# Designing a minibinder against EspC

The target is the excreted virulence factor EspC (type VII ESX, diderm) from Actinomycetes.

Target sequence: MSADLVITEDMLAHMAGTFDDLGESAEEVAPQLPISVDGGIATDIITDLMGTLDYAGSTFAANCHGCADNLRTLVANHQENEATVMEYLHGLKEQMS

Starting binder sequence: SKELEKFILLLATEEPNPDTVKKLIKRLVQKIVKEKGIPVKEIEVEYDEEDHAFVVKLYDEDGNESTMRIYVKSEKDYKQLFYLLAFYFILNS

This is the structural model for those sequences.
């Protein structure tokens, strides 16, 4: 017998809140990170680096808010069982790829 | 699946370690260097605890060093950098 992860209404509500918080923060991080460079070849990558983080942040935020809403729907419909939540997260992974 | 379990664990984890973030930064820089065709011989990434910055050092074929510093002034910014980097590689895997 192992202590498997038990998914509860409180756990799903926390996950939903965490998704929203991560989404909001991800939209802010890349534009606000101070970066310094000494003028060498590192200068050639900085724009692509920040653009990649900004793209990842915007995409991640949109998915995070969607995940939060869907988890809240599962709780509202009393579907907070492990199989249903894992099925949802698996479907989300397929969508994101 | 293992990928979904990793995704859940990533979202539930609030204290990533600097070694993981260093590796992810290095991977991203390697990807950019390769895609742009920049002649980089070596990439080193360190974390400066005193300045709260990830230090990326790039060495060209002649051994010249070029340095970039990414400042993460708060624990929140540090965690969010980790999540963005990890998500980027999940999205593009």
């Amino acid at each position: 017998m192992s202590a498997d992860l038990v998914i509860t209404e409180d756990m799903l509500a926390h996950m939903a809140g965490t998704f929203d918080d991560l989404g909001e923060s991800a939209e802010e991080v890349a534009p606000q990170l101070p970066i310094s460079v000494d003028g060498g070849i590192a200068t050639d990558i900085i724009t692509d680096l920040m653009g990649t983080l900004d793209y990842a942040g915007s995409t991640f935020a949109a998915n995070c808010h969607g995940c939060a809403d869907n988890l809240r729907t599962l709780v509202a419909n009393h579907q907070e069982n492990e199989a249903t939540v894992m099925e949802y997260l698996h479907g989300l992974k397929e969508q994101m790829s | 699946s293992k990928e979904l379990e990793k995704f859940i664990l990533l979202l539930a984890t609030e204290e990533p370690n600097p070694d993981t973030v260093k590796k992810l930064i290095k991977r991203l820089v390697q990807k950019i260097v390769k895609e742009k065709g920049i002649p980089v011989k070596e990439i080193e990434v360190e974390y400066d605890e005193e300045d709260h910055a990830f230090v990326v050092k790039l060495y060209d074929e002649d051994g010249n060093e070029s340095t970039m510093r990414i400042y993460v002034k708060s624990e929140k910014d540090y965690k969010q950098l980790f999540y963005l980097l990890a998500f980027y590689f999940i999205l593009n895997s």

All structures and binding outcomes here are computational estimates, and none has been measured.

## E5A/R69Y

Q: In the starting binder, E5 on helix 1 has no lasting target contact, while R69 on strand 3 forms a backbone hydrogen bond with target S36. Is the E5A/R69Y candidate predicted to bind more strongly?

A: No, it appears comparable, so the starting design remains the incumbent, the best so far. A5 makes no lasting contact either, and Y69 keeps the bond. Backbone pairing needs no particular side chain, which probably explains the tolerance.

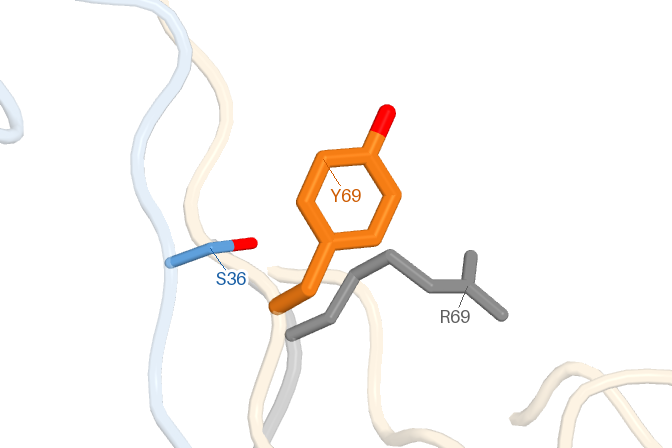
R69Y beside target S36, with the old side chain gray, the new one orange and target residues blue. Dashes in these pictures mark polar contacts in a single prediction; only those that persist from model to model count as bonds in the text.

## Q80L

Q: Binder Q80, on helix 3, lies against target S25 and V29. True or false: with Q80L, predicted binding falls below the incumbent's.

A: False; it is predicted to bind far better, and Q80L is carried forward. L80 keeps those neighbors and adds target A26, while binder I8 and I70 gain contact with target F19 and L33. Leucine likely suits this largely nonpolar patch because it has no amide to strip of water.

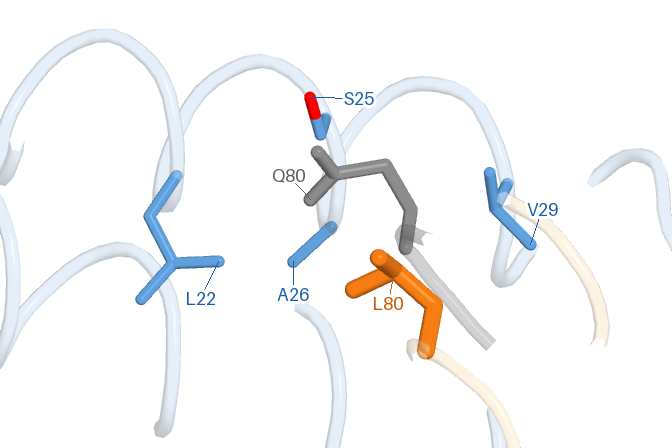
Q80L with target L22, S25, A26 and V29.

## L28T

Q: Binder L28, on helix 2, rests against target L49 and T52. Is L28T good or bad for predicted binding?

A: Bad, so the incumbent stays. T28 only grazes those residues. Shorter and more polar than leucine, threonine probably leaves this hydrophobic spot underfilled.

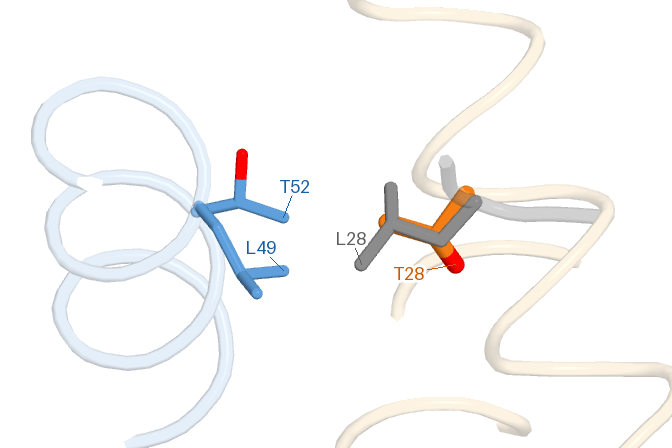
L28T with target L49 and T52.

## I70D/L85I

Q: Binder I70, on strand 3, contacts target L33 and I35, and L85, on helix 3, just brushes target L53. Is I70D/L85I predicted to be affinity-enhancing, affinity-reducing or neutral?

A: Strongly affinity-reducing in the prediction, and it is discarded. D70 keeps I35 but loses L33, while I85 remains marginal. A carboxylate among hydrophobic side chains is the likelier problem, although neither mutation is tested alone.

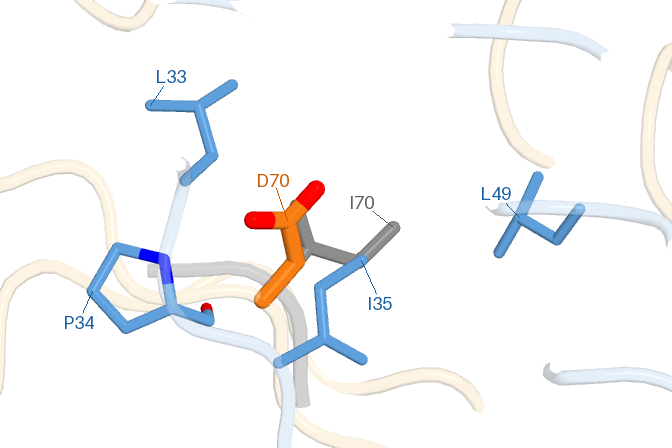
I70D with target L33, P34, I35 and L49.

## L84Y

Q: Binder L84, on helix 3, nestles against target A30, A56, G57 and F60. True or false: L84Y is expected to cost some binding.

A: True, predicted binding declines, and leucine stays. Y84 hydrogen-bonds to the backbone of target A26 and A30 and still meets G57, but loses A56 and F60. The bulky ring may fit poorly, with its new bonds failing to repay the lost nonpolar contact.

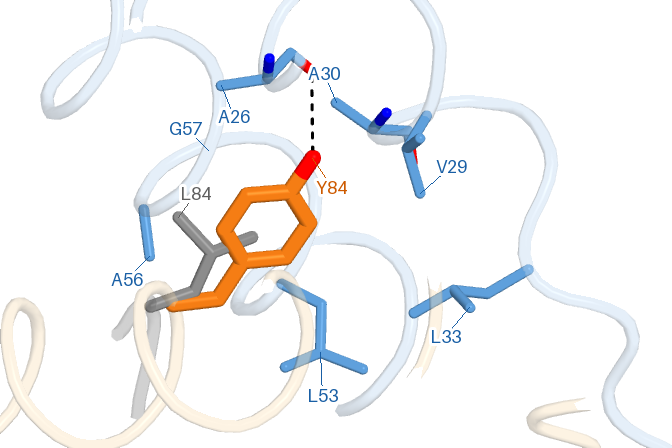
L84Y with target A26, V29, A30, L33, L53, A56 and G57.

## S66T/Y88R

Q: Binder S66, on strand 3, touches target G40 and hydrogen-bonds to D38 and the backbone of G39, I41 and A42. Binder Y88, on helix 3, leans on target T52. Would dropping S66T/Y88R from the panel mean missing a better predicted binder?

A: No, drop it; computed binding falls sharply. T66 loses the hydrogen bonds and simply rests on A42, perhaps because its extra methyl crowds the target loop. R88 still reaches T52, but replaces an aromatic ring with a charge. Either mutation could contribute.

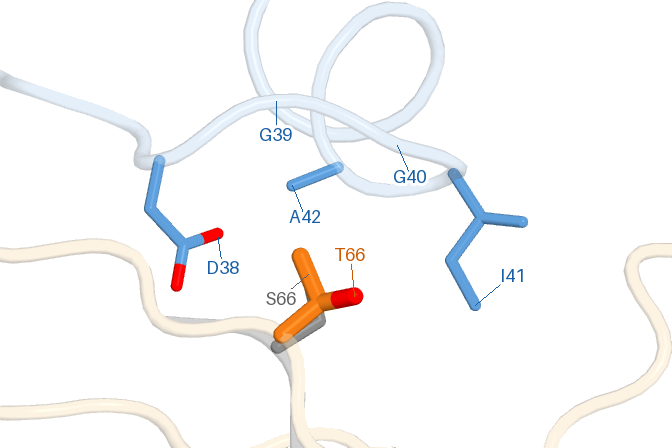
S66T with target D38, G39, G40, I41 and A42.

## E3D

Q: Binder E3, on helix 1, has no persistent contact with the target. Is the E3D candidate predicted to bind more strongly?

A: No, it looks about the same, and the incumbent holds. D3 also stays clear of the target. Shortening a side chain outside the interface while keeping its charge presumably changes little.

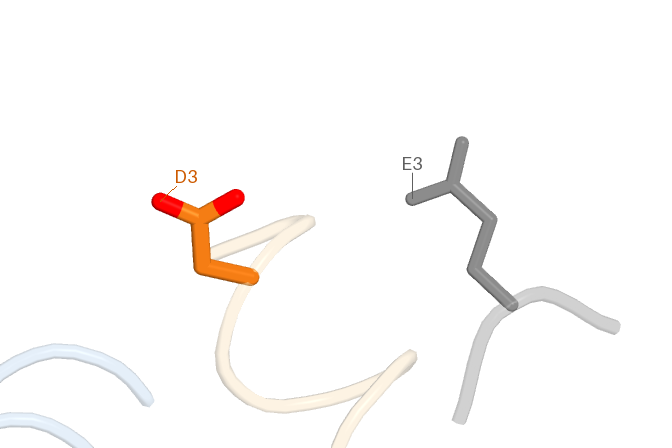
E3D, with the old binder laid onto the new pose and no target residue close enough to draw.

## L10K/Y71F

Q: Binder L10, on helix 1, makes no lasting target contact. Y71, on strand 3, lies against target P34 and shares a backbone hydrogen bond with it. True or false: L10K/Y71F is predicted to bind less well than the incumbent.

A: False; predicted binding improves, and both mutations join Q80L in the incumbent. F71 keeps both interactions with P34, so the hydroxyl seems dispensable, and K10 grazes target Q95. Binder T13 and L84 gain target M96 and V29, while some other contacts lapse. These shifts do not clearly explain the gain or assign it to either mutation.

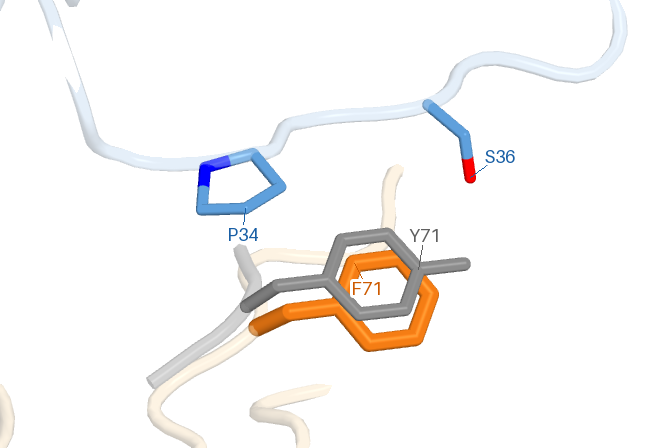
Y71F with target P34 and S36.

## I8M/L91F

Q: Binder I8, on helix 1, sits against target F60, N63 and C64. L91, on helix 3, meets target Y55 and T59. For predicted binding, is I8M/L91F good or bad?

A: Bad, and neither mutation is kept. M8 retains F60 and C64 and trades N63 for F19 and C67, but F91 has no stable target contact. Losing leucine's hold on Y55 and T59 may be the cost, though methionine's flexibility could also matter.

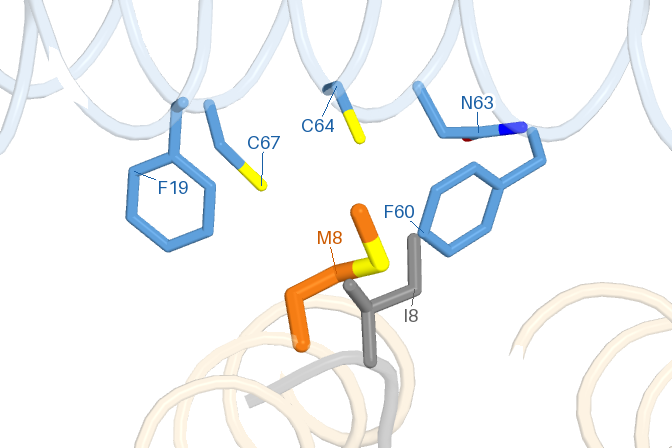
I8M with target F19, F60, N63, C64 and C67.

## T67V/L84D

Q: Binder T67, on strand 3, hydrogen-bonds through its backbone to target D38. L84, on helix 3, now contacts target V29, A56, G57 and F60. Does the prediction class T67V/L84D as affinity-enhancing, affinity-reducing or neutral?

A: Affinity-reducing, by a wide predicted margin, so the incumbent stands. V67 loses the bonds to D38 and only skims target S36. D84 loses F60 and makes just glancing contact with the surrounding patch. A charge in this nonpolar site is probably costly, but the disturbed strand pairing may share the blame.

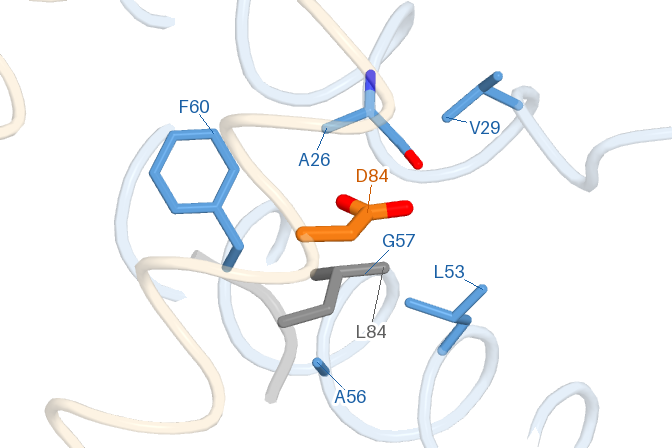
L84D with target A26, V29, L53, A56, G57 and F60.

## T13Q/P39K

Q: Binder T13, on helix 1, touches target M96, while P39, in a loop, has no regular target partner. True or false: T13Q/P39K would give up some predicted binding.

A: True, it is predicted to be weaker and is set aside. Q13 scarcely reaches M96, and K39 only brushes target I41. An amide may suit methionine less well than threonine's methyl does, and removing proline may loosen the binder's loop.

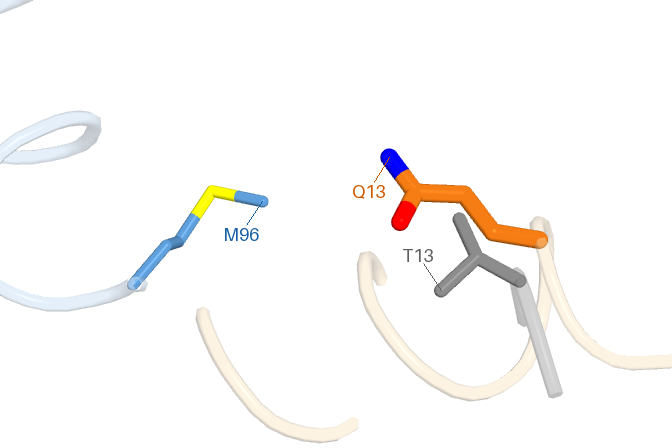
T13Q with target M96.

## T13N/M68I

Q: Binder T13 still touches target M96, and M68, on strand 3, reaches target I35, V37, I45 and L49. Would leaving out T13N/M68I mean overlooking a better predicted binder?

A: No, leave it out; predicted binding declines. Like glutamine, N13 has only faint contact with M96. I68 keeps I45 and L49 and adds A42, but loses I35 and V37. Methionine's long, unbranched chain probably bridges the target's strand and helix better, although the two mutations' effects cannot be separated.

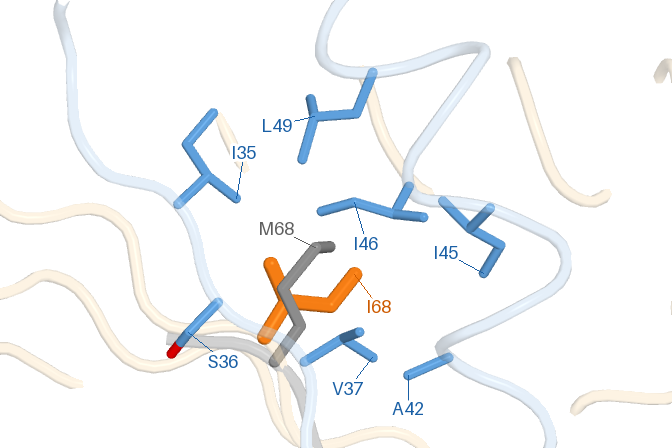
M68I with target I35, S36, V37, A42, I45, I46 and L49.

## I38M/N92E

Q: Binder I38, in a loop, contacts target I41, and N92, on helix 3, grazes target Y55. Is I38M/N92E expected to bind more strongly?

A: No, it appears comparable and is not adopted. M38 extends to target D44 and I45 as well, while E92 has no lasting contact. Binder L58 and I70 lose target I45 and I35, so gains and losses may cancel.

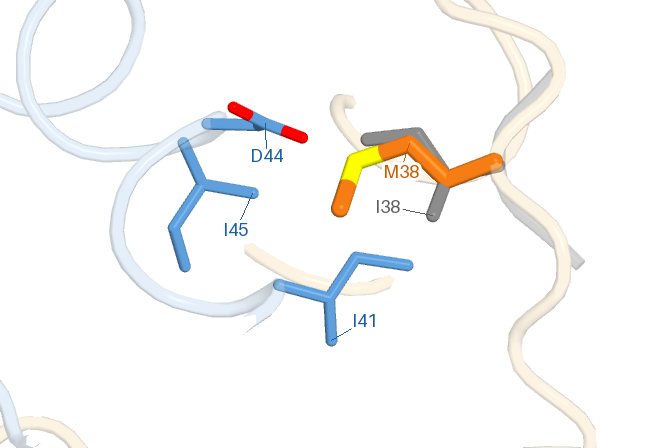
I38M with target I41, D44 and I45.

## Y59L/F87Y

Q: Binder Y59, on strand 2, lightly touches target I41. F87, on helix 3, lies against target T59 and F60. True or false: Y59L/F87Y is predicted to bind less well than the incumbent.

A: True, it is weaker in the prediction and is passed over. Y87 keeps its neighbors and adds a hydrogen bond to target N63, but L59 loses touch with the target, and binder S66 loses its bond to the I41 backbone. The new bond may not repay burying a hydroxyl, or binder Y59 may help support the nearby strand.

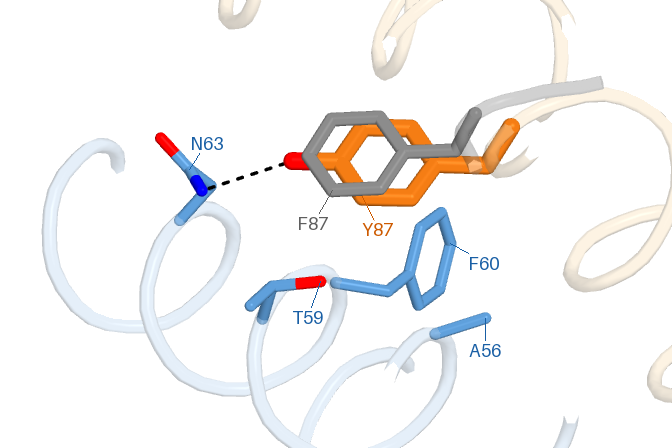
F87Y with target A56, T59, F60 and N63.

## I38L

Q: Binder loop residue I38 rests on target I41. Does the prediction make I38L good or bad for binding?

A: Neither, so isoleucine stays. L38 keeps I41 and adds target D44, and binder P39 and V40 also come against I41. As with methionine, extra contact brings no predicted gain, suggesting that this position accepts various nonpolar shapes.

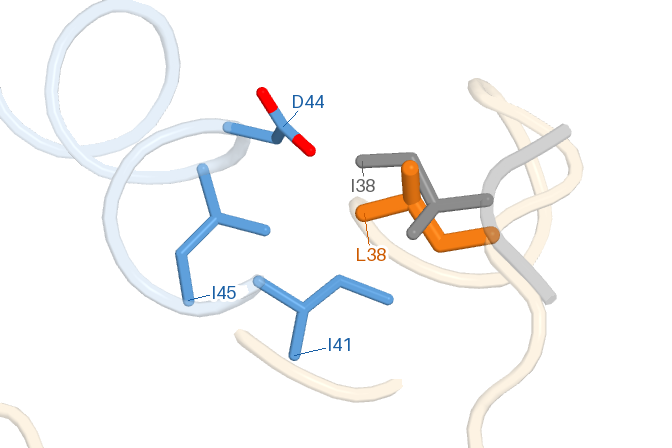
I38L with target I41, D44 and I45.

## K2L/L84I

Q: Binder K2, in the N-terminal loop, has no settled target contact. L84, on helix 3, meets target V29, A56, G57 and F60. Is K2L/L84I predicted to enhance affinity, reduce it or be neutral?

A: It enhances predicted affinity and becomes the incumbent. L2 tucks against target L71, Y88 and L92, and binder L4, E5 and K6 gain target C67, F19 and G91. I84 loses V29 and A56 but, unlike tyrosine or aspartate, keeps F60 along with G57. A new hydrophobic anchor at the N-terminus is a plausible explanation, though neither mutation is isolated.

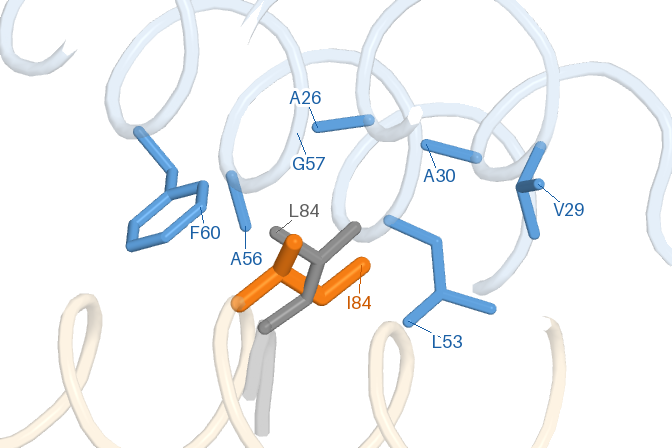
L84I with target A26, V29, A30, L53, A56, G57 and F60.

## K2L/L10K/Y71F/Q80L/L84I

This combination is the best design overall and is predicted to bind far better than the start, with a confidently modelled interface.

Final binder sequence: SLELEKFILKLATEEPNPDTVKKLIKRLVQKIVKEKGIPVKEIEVEYDEEDHAFVVKLYDEDGNESTMRIFVKSEKDYKLLFYILAFYFILNS

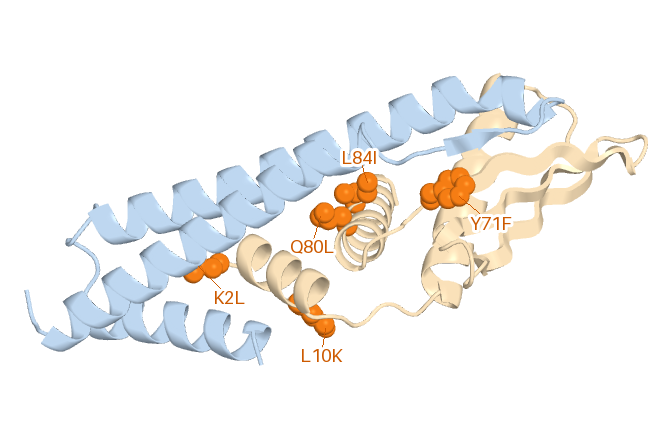
The final complex, with the target pale blue, the binder pale orange and side chains that differ from the start as orange spheres.

## What EspC wants from a binder

The predictions favor nonpolar side chains along the target's helices. The clearest case is leucine at binder position 80, against target S25, A26 and V29. They also favor leucine at 28, by target L49 and T52, and leucine or isoleucine at 84, by target G57 and F60. Evidence from paired mutations supports leucine at 2, reaching target L71, Y88 and L92.

Binder strand 3 pairs with target P34, S36 and D38 through its backbone. Here the favored designs keep a small hydrogen-bonding serine at 66, threonine at 67, a long methionine at 68, a hydrophobic isoleucine at 70 and an aromatic ring at 71. They also retain binder I8, T13, F87 and Y88 against the target's helices, while positions 3, 38 and 69 tolerate the substitutions tried.

The predictions argue against threonine at 28, tyrosine at 84 and, less directly, aspartate at 70 or 84 or disruption of the hydrogen bonds around target D38. An added hydrogen bond or contact does not by itself ensure better predicted binding.